An aspartate on a helix, with two more acidic neighbors within a few residues, gives this site its character: a strongly negative patch beside a greasier, partly aromatic one. The target is a barstar (barnase inhibitor) domain-containing protein from Capnocytophaga, and the binder is a nanobody.

Target sequence: MSTYIRKNALEFHVDLRNVNNERAFLSKMKETFALPDYFGYTLDGLDDCMQSLDWIEHQHVLAKFYHLDDLREHNEALYGEIRKSLDLYRTYWAGNPDPDKNVQFEY

Starting nanobody: EVQLVESGGGLVQAGGSLGLSCSASGLTVSENEMGWYRQAPGKQREFVARIGRYGHTKYADTVKGRFTISRDNAKNTVYLQMNSLKPEDTAVYYCSSLVGYTGWYWGQGTLVTVSS

Modelled complex:
């Protein structure tokens, strides 16, 4: 079972240990969240996908990211870009932009 | 302190055009996601348009082809050009920004009324 479903949340788990560049991050996100085929592997494209999640029907979603801090020591630029993206998504969904969907981010 | 100040709202006939502006201070529009939302009486606030941190634009299906979001980085200002206006576009229009971990920021809103 690659997907875990709790009573109140569908969980996505992103392990960043082997993510060493922007394309690797985008690919990991595509795989983990099953991003739509129109996803073009850009940060803006990722932003659009993560601020919609309309292919995910579950009402409650929890996205967990692991080992983000490990990047700070040896790839500070990538760490900064990933952190900016995750901050954006967490802030977007915290504003309750869709009454039928609650999305939380942990990182 | 972040401030977003909308201007340009007013009364316009159906089929007409109107341009909205959003002047920002306390943030840099080229570094943050900027957007427009609208709220009609008795309805929930809805997404209209967004320009991403890297310049990509996205539009609600109901306004695609009629509305254009843009920004002028030198003036730290975001624009919404609205063409082919319909009575259904009547709403208070809000400029917005998502700034990292600090939050959603909203302007005071500007009323657009489209008469038939």
């Amino acid at each position: 079972m690659s997907t875990y479903i709790r009573k109140n949340a569908l969980e996505f788990h992103v392990d960043l240990r082997n993510v060493n560049n922007e394309r690797a991050f985008l690919s990991k996100m595509k795989e983990t969240f099953a991003l739509p085929d129109y996803f073009g592997y850009t940060l803006d494209g990722l932003d659009d996908c993560m601020q919609s999640l309309d292919w995910i029907e579950h009402q409650h979603v929890l996205a967990k990211f692991y080992h983000l801090d490990d990047l700070r020591e040896h790839n500070e630029a990538l760490y900064g870009e990933i952190r900016k993206s995750l901050d954006l998504y967490r802030t977007y969904w915290a504003g309750n932009p869709d009454p039928d969907k609650n999305v939380q981010f942990e990182y | 302190e972040v401030q977003l100040v909308e201007s340009g709202g007013g009364l316009v006939q159906a089929g007409g055009s109107l341009g909205l502006s959003c002047s920002a201070s306390g943030l840099t529009v080229s570094e943050n996601e900027m957007g427009w939302y609208r709220q009609a009486p008795g309805k929930q606030r809805e997404f209209v348009a967004r320009i991403g941190r890297y310049g990509h634009t996205k539009y609600a299906d109901t306004v695609k082809g009629r509305f254009t979001i843009s920004r002028d980085n030198a003036k730290n200002t975001v624009y919404l050009q609205m063409n082919s206006l319909k009575p259904e576009d009547t709403a208070v229009y809000y400029c917005s920004s998502l700034v990292g971990y600090t939050g959603w920021y909203w302007g005071q809103g500007t009323l657009v009324t489209v008469s038939s």

Residues are numbered sequentially along each chain, not by an antibody scheme. The central acid is target Asp48, with Asp44 and Asp47 close by; Leu88, Thr91 and Tyr92 make up the greasier side. In the starting model, binder residues Arg50 and Arg53 formed salt bridges with Asp48 and Asp47. Binder Tyr54 packed on Leu43 and Asp44, while Leu98 and Trp104 in CDR3 covered Thr91 and Tyr92. Structures and outcomes alike are model predictions, and no experiment has tested them.

## Round 1: CDR2 position 56

The mutation was H56R, and it ranked level with the start, which stayed the running best. His56 sat over Asp44, with a backbone hydrogen bond to it and another hydrogen bond to Asp48. Arg56 kept the Asp44 contacts and made a salt bridge with Asp48, as a positive side chain can. Tyr54 and Gly55, however, lost their backbone hydrogen bonds to Asp44, and Lys58 no longer packed on Asp48, which may have offset the gain.

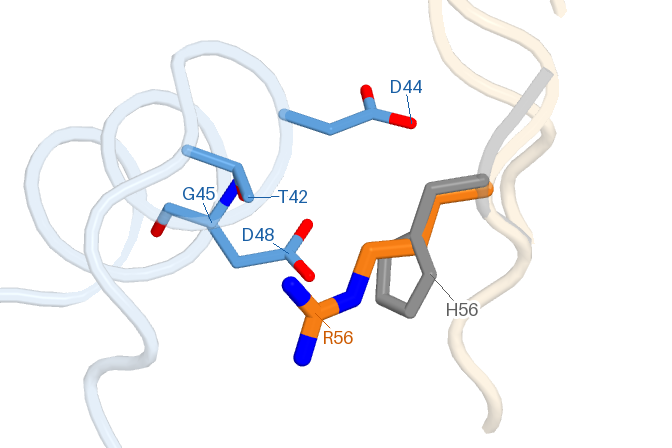
Close-up of H56R near target residues Thr42, Asp44, Gly45 and Asp48, with the old side chain in gray, the new one in orange and the target in blue. These views use one predicted model apiece and draw its polar contacts as dashes; the text goes by what most predictions agree on, which may be fewer bonds.

## Round 2: CDR1, CDR2 and CDR3 together

E33R/R53K/Y101R was predicted to bind far worse, so the start remained the running best. Glu33 had hydrogen-bonded to target Gln51 and packed on Leu88, despite lying near the like-charged Asp47. Arg53 had bridged Asp47 and hydrogen-bonded to Ser85, and Tyr101 had only grazed Asp87 and Thr91. The model could not place the triple mutant reliably, so its contacts can't be read and no single mutation can be blamed.

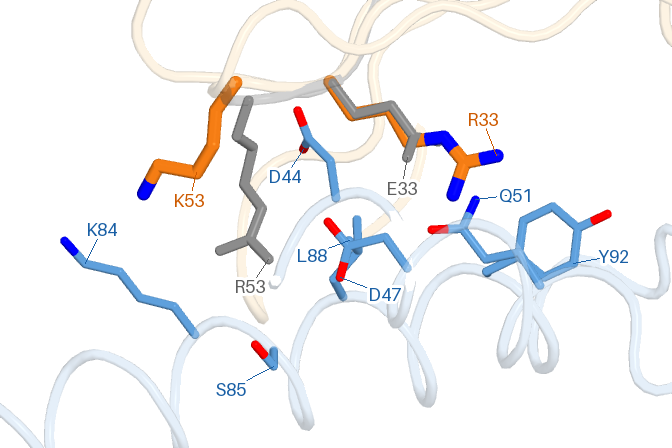
E33R and R53K laid onto the earlier design's pose, with target residues including Asp47, Gln51, Ser85 and Leu88.

## Round 3: CDR2 position 54

With Y54G, computed binding went down sharply, and the mutation was dropped. Tyr54 had packed on target Leu43 and Asp44 and made a backbone hydrogen bond to Asp44. Glycine has no side chain to fill that space, which probably explains much of the loss. The variant's own pose was too uncertain to say more.

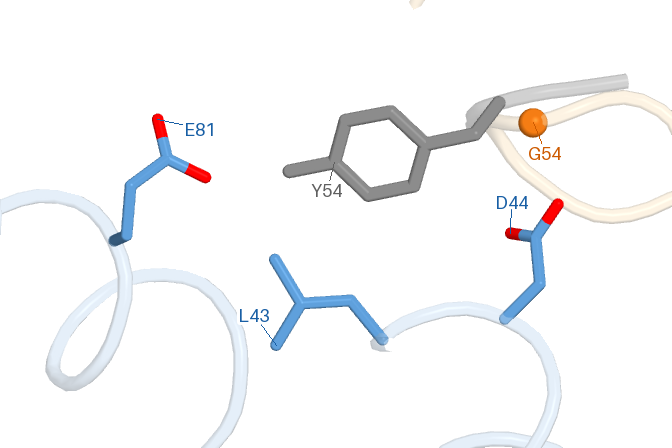
Close-up of Y54G with target residues Leu43, Asp44 and Glu81.

## Round 4: CDR1 and two CDR3 positions

E33Q/L98W/W104Y was a poorer predicted binder than the start, which was kept. Gln33 preserved the hydrogen bond to Gln51 and the packing on Leu88, and Trp98 still covered Leu88, Thr91 and Tyr92. The visible change was at position 104. Trp104 had hydrogen-bonded to the backbone of Thr91 and Tyr92 and packed on both and on Gly95; Tyr104 made only light contact. The smaller ring may account for the loss, but the mutations were not separated.

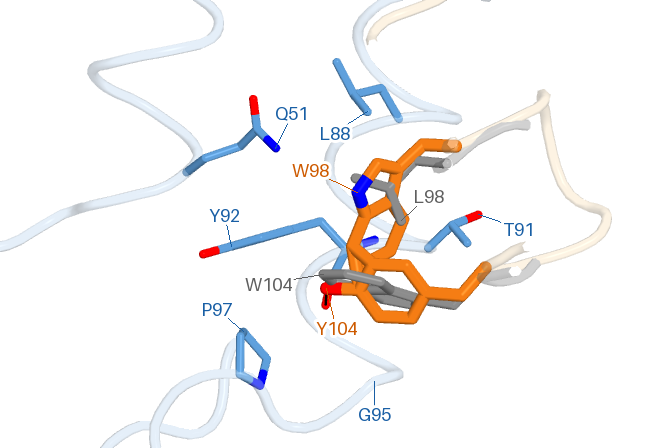
Close-up of L98W and W104Y with target residues including Leu88, Thr91, Tyr92 and Gly95.

## Round 5: CDR3 position 98

L98I ranked higher than the start and became the running best. Like Leu98, Ile98 packed on target Leu88, Thr91 and Tyr92. Trp104 even lost its hydrogen bonds to the backbone of Thr91 and Tyr92. The contacts therefore don't explain the improvement; all they show is that a branched aliphatic side chain of the same size was accommodated there.

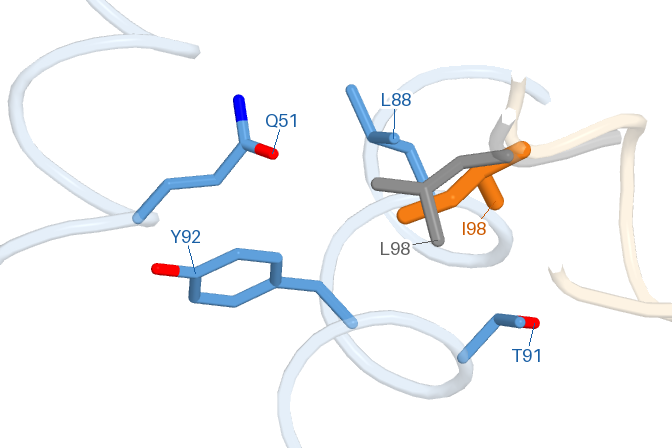
Close-up of L98I with target residues Gln51, Leu88, Thr91 and Tyr92.

## Round 6: CDR3 position 101

Y101P, made on the L98I design, was a better predicted binder again and was carried forward. Both Tyr101 and Pro101 packed on target Asp87, and binder Arg53 gained packing on Lys84. Proline is more rigid than tyrosine, so a steadier loop is one possible reason, though the contacts can't confirm it.

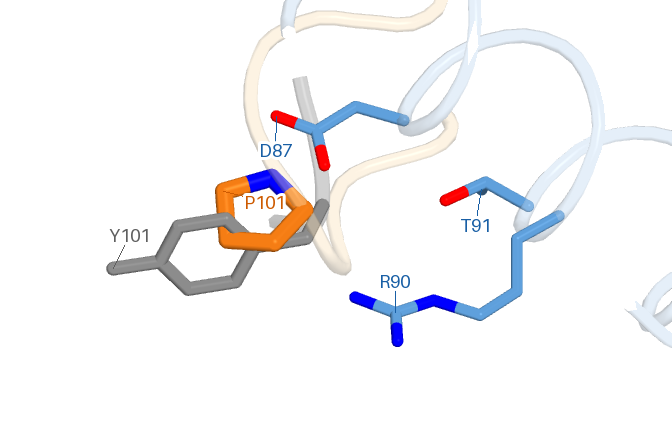
Close-up of Y101P with target residues Asp87, Arg90 and Thr91.

## Round 7: CDR1 and two CDR3 positions

E31Q/G100P/W104Y sent computed binding down by a large margin, leaving the running best unchanged. Glu31 had made a backbone hydrogen bond to target Lys84; Gln31 had no lasting contact. Pro100 packed on Asp87 and Thr91, where Gly100 had only brushed them, but Tyr104 lost most of Trp104's packing on Tyr92 and Gly95. Arg53 also lost its salt bridge with Glu81, and Glu33 its packing on Leu88. The losses were spread widely, and the round can't assign them to one mutation.

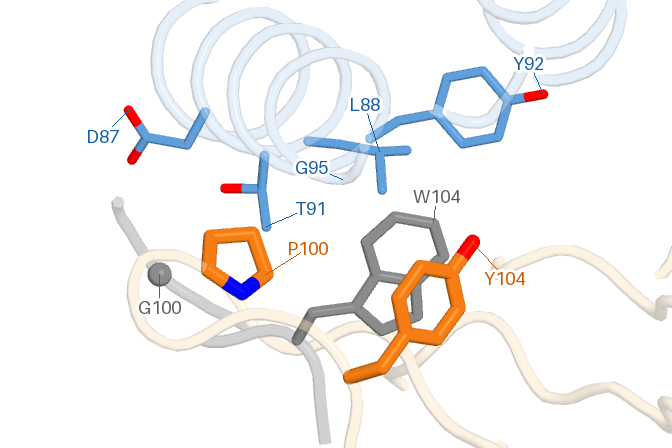
Close-up of G100P and W104Y with target residues including Asp87, Thr91, Tyr92 and Gly95.

## Round 8: CDR2 and two CDR3 positions

R53K/I98A/P101L ranked much lower, and the running best stood. By now Arg53 was a hub: it bridged target Asp47 and Glu81, hydrogen-bonded to Ser85 and to the backbone of Glu81, packed on Lys84, and made a backbone hydrogen bond to Asp44. Ile98 covered Leu88, Thr91 and Tyr92. Alanine offers less greasy surface than isoleucine, and lysine fewer hydrogen-bonding groups than arginine. Either could have hurt, but the variant had no dependable pose to settle it.

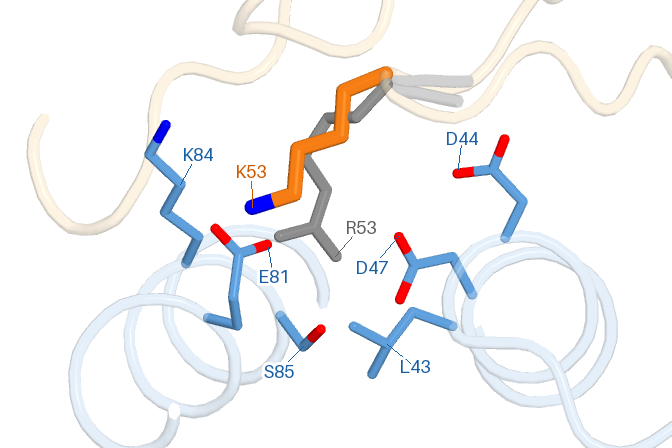
R53K laid onto the earlier design's pose, with target residues including Asp44, Asp47, Glu81 and Ser85.

## Round 9: CDR2 position 50

R50S was predicted to bind far worse and was not kept. Arg50 had formed a salt bridge with target Asp48 and packed on Gln51, whereas Ser50 made no stable contact. Glu33 also stopped packing on Leu88, and Arg53 on Lys84. Losing a positive charge beside an acid is the likeliest reason.

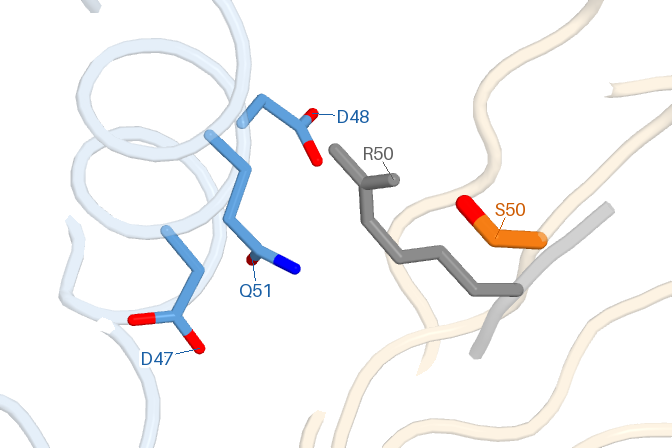
Close-up of R50S with target residues Asp47, Asp48 and Gln51.

## Round 10: two CDR2 positions and one in CDR3

For R50E/H56Q/T102S, computed binding fell steeply, and the running best did not change. Arg50 had its salt bridge with Asp48, His56 its contacts with Asp44 and Asp48, and Thr102 no consistent contact. A glutamate at position 50 would put negative charge near an acidic patch, a plausible cause of trouble. The pose was not trustworthy, however, and the three mutations came as a set.

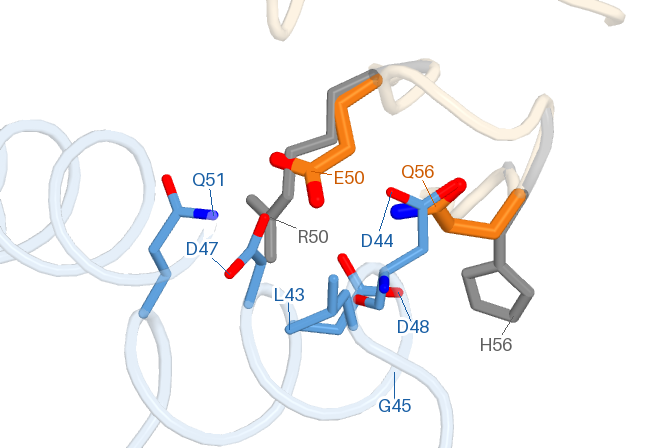
R50E and H56Q laid onto the earlier design's pose, with target residues including Asp44, Asp47, Asp48 and Gln51.

## Round 11: CDR3 position 98 again

I98Y was a far poorer predicted binder, so Ile98 stayed in the running best. Ile98 had packed on target Leu88, Thr91 and Tyr92. Tyrosine is bulkier and more polar, and may not have suited the space isoleucine filled. With no reliable placement for the variant, that remains a guess.

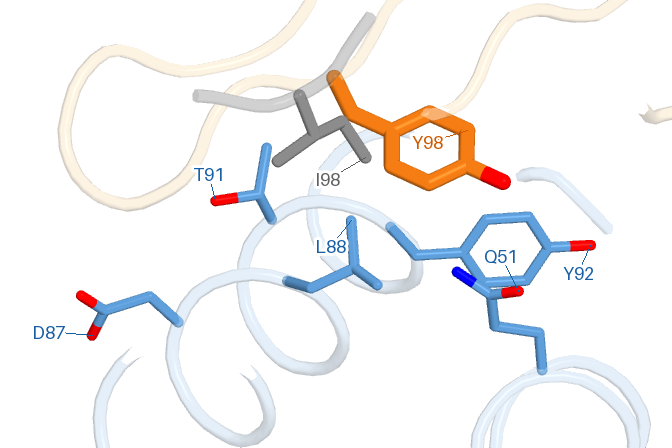
Close-up of I98Y with target residues including Leu88, Thr91 and Tyr92.

## Round 12: CDR2 and two CDR3 positions

Y54I/G100D/T102V ranked lower than the running best, which was retained. Ile54 kept the backbone hydrogen bond to target Asp44 and some packing there, but lost Tyr54's contact with Leu43 and its hydrogen bond to Glu81. Asp100 came close to the like-charged Asp87. Val102 gained packing on Thr91, and Asn32 a hydrogen bond to Lys84, yet Arg53 lost its bridge to Glu81. Lost polar contacts and added negative charge both fit the result, but their shares are unknown.

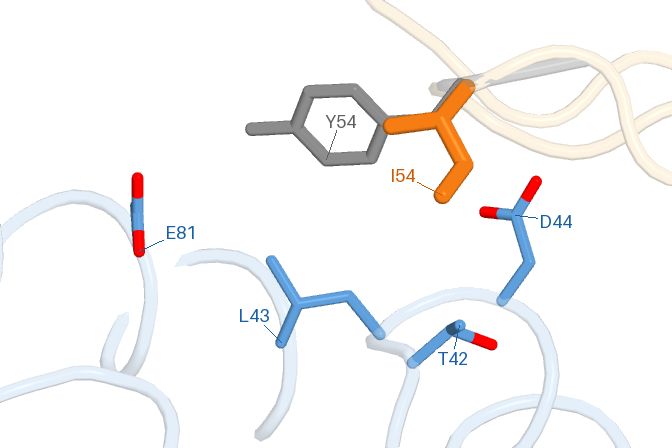
Close-up of Y54I with target residues Thr42, Leu43, Asp44 and Glu81.

## Round 13: CDR1 position 33

E33I caused a large drop in computed binding and was discarded. Glu33 had sat near target Asp47 and Asp48, an apparent charge clash, yet it also hydrogen-bonded to Gln51. Ile33 still packed on Leu88 and touched Asp47 but, being nonpolar, could not hydrogen-bond to Gln51, which probably mattered. Arg53 and Tyr54 also lost their contacts with Glu81.

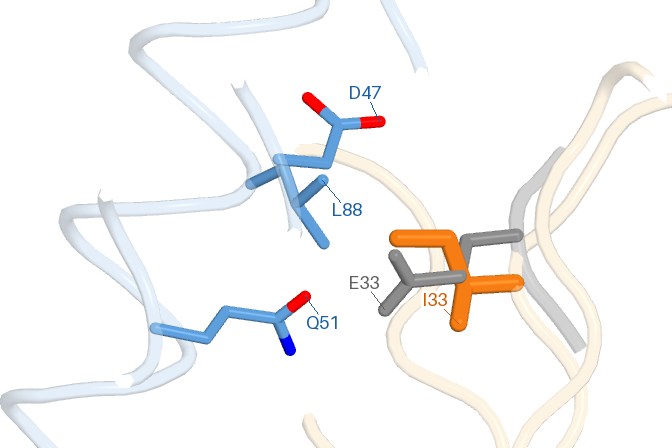
Close-up of E33I with target residues Asp47, Gln51 and Leu88.

## Round 14: CDR3 position 101 again

P101R was predicted to bind far worse, so Pro101 remained. Pro101 had packed on target Asp87. An arginine might have been expected to like an acidic neighbor, but Arg90 is also close by, and like charge there could have worked against it. The model found no settled pose, so the contacts leave the cause open.

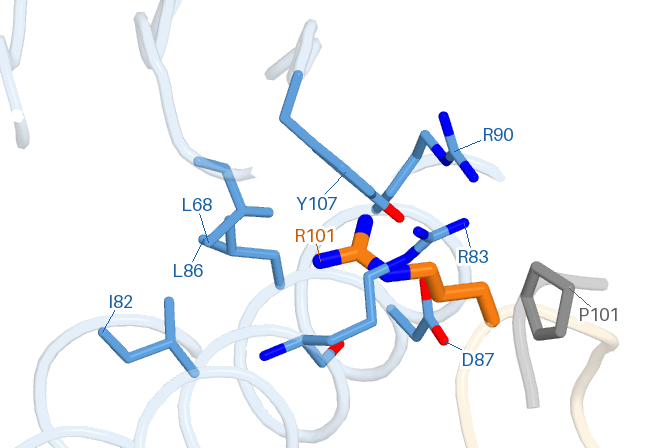
P101R laid onto the earlier design's pose, with target residues including Arg83, Asp87 and Arg90.

## Round 15: CDR1 and two CDR2 positions

E31S/G52H/H56R ranked higher and became the running best. Ser31 kept the backbone hydrogen bond to target Lys84. His52 packed on Asp44, Asp47 and Asp48, where Gly52 had barely made contact. Arg56 formed a salt bridge with Asp48, as did Lys58, while Arg50 gave up its own. Extra contact with the acidic patch probably helped, although the three mutations were not tested apart on this background.

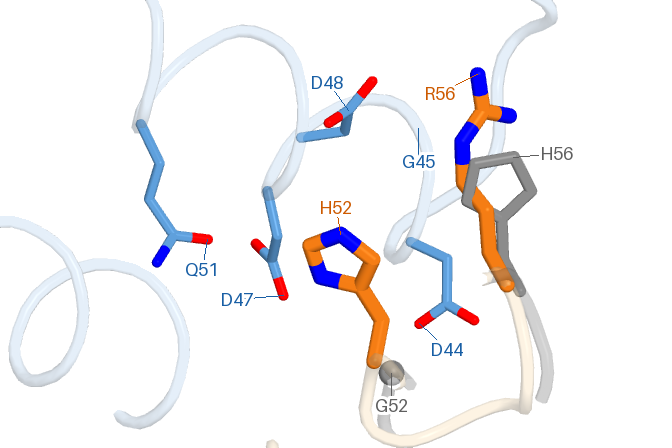
Close-up of G52H and H56R with target residues Asp44, Gly45, Asp47, Asp48 and Gln51.

## Round 16: CDR1, CDR2 and CDR3

S31Y/R53H/T102Y was a much poorer predicted binder, and the running best held. Tyr31 kept the backbone hydrogen bond to target Lys84, and Tyr102 made no firm contact. His53 packed on Lys84 but lost Arg53's salt bridges with Asp47 and Glu81 and its hydrogen bonds. Tyr54, Gly55 and Arg56 all lost backbone hydrogen bonds to Asp44. Histidine's weaker positive charge is a likely factor, though not an isolated one.

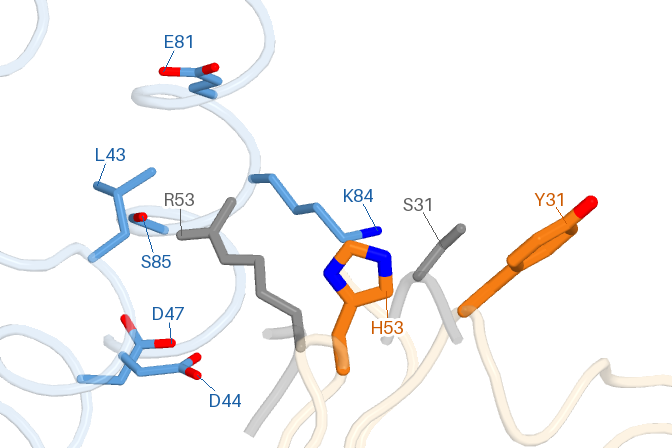
Close-up of S31Y and R53H with target residues including Asp44, Asp47, Glu81 and Lys84.

## Round 17: CDR1 and two CDR2 positions

S31V/R50S/Y54L brought another large fall in computed binding and was rejected. Ser31 had its backbone hydrogen bond to target Lys84, Arg50 packed on Gln51, and Tyr54 contacted Leu43, Asp44 and Glu81. Serine and leucine cannot replace the charge and the aromatic hydroxyl they displaced, which may be why the set failed. No credible pose was available to check.

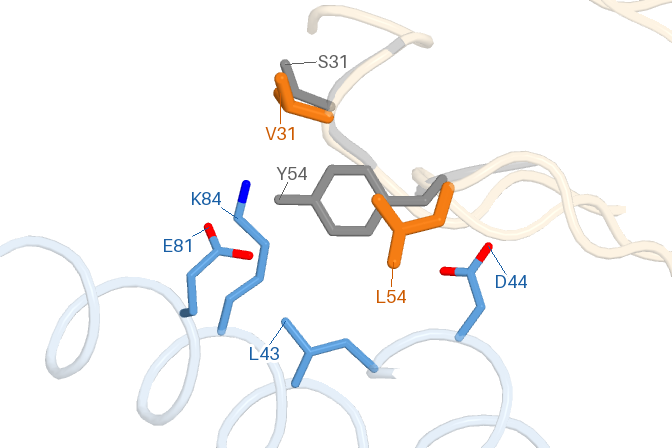
S31V and Y54L laid onto the earlier design's pose, with target residues Leu43, Asp44, Glu81 and Lys84.

## The design that came out on top

The overall best was the round 15 design, which carries E31S/G52H/H56R/L98I/Y101P relative to the start and ranked far better than it.

Final sequence: EVQLVESGGGLVQAGGSLGLSCSASGLTVSSNEMGWYRQAPGKQREFVARIHRYGRTKYADTVKGRFTISRDNAKNTVYLQMNSLKPEDTAVYYCSSIVGPTGWYWGQGTLVTVSS

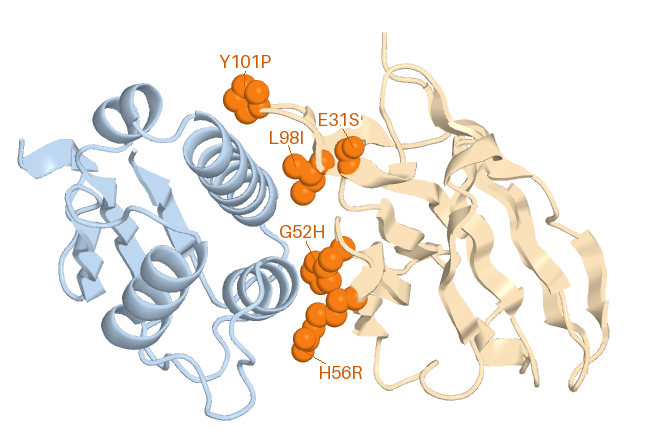
The whole final complex, with the target in pale blue, the binder in pale orange and the side chains that differ from the start as orange spheres.

## What this target wants from a binder

The predictions favor positive charge from CDR2 against the acidic patch of Asp44, Asp47 and Asp48. Arginine looks important at position 50, where serine alone was costly. It also looks right at 53, where lysine and histidine appeared only in losing combinations. At 56, arginine was neutral alone on the start but belonged to a winning set, alongside histidine at 52.

Position 54 favors tyrosine: glycine alone did badly, and isoleucine and leucine lost in company. Position 33 favors a polar side chain that can reach Gln51. Isoleucine failed there, and glutamine kept the contact but was tested only in a losing set.

In CDR3, position 98 favors a mid-sized aliphatic, with isoleucine ahead of leucine and tyrosine far behind; alanine and tryptophan lost only in combinations. Proline suits 101, where arginine did poorly. Tryptophan is the safer choice at 104, since both sets containing tyrosine lost. The backbone contact from position 31 to Lys84 survived with serine, so that side chain seems less critical.

The things to avoid are removing positive charge facing the aspartates, shrinking Tyr54, and placing a bulky aromatic at 98. Adding negative charge at 50 or 100 also looks unwise, though that advice rests on combined mutations.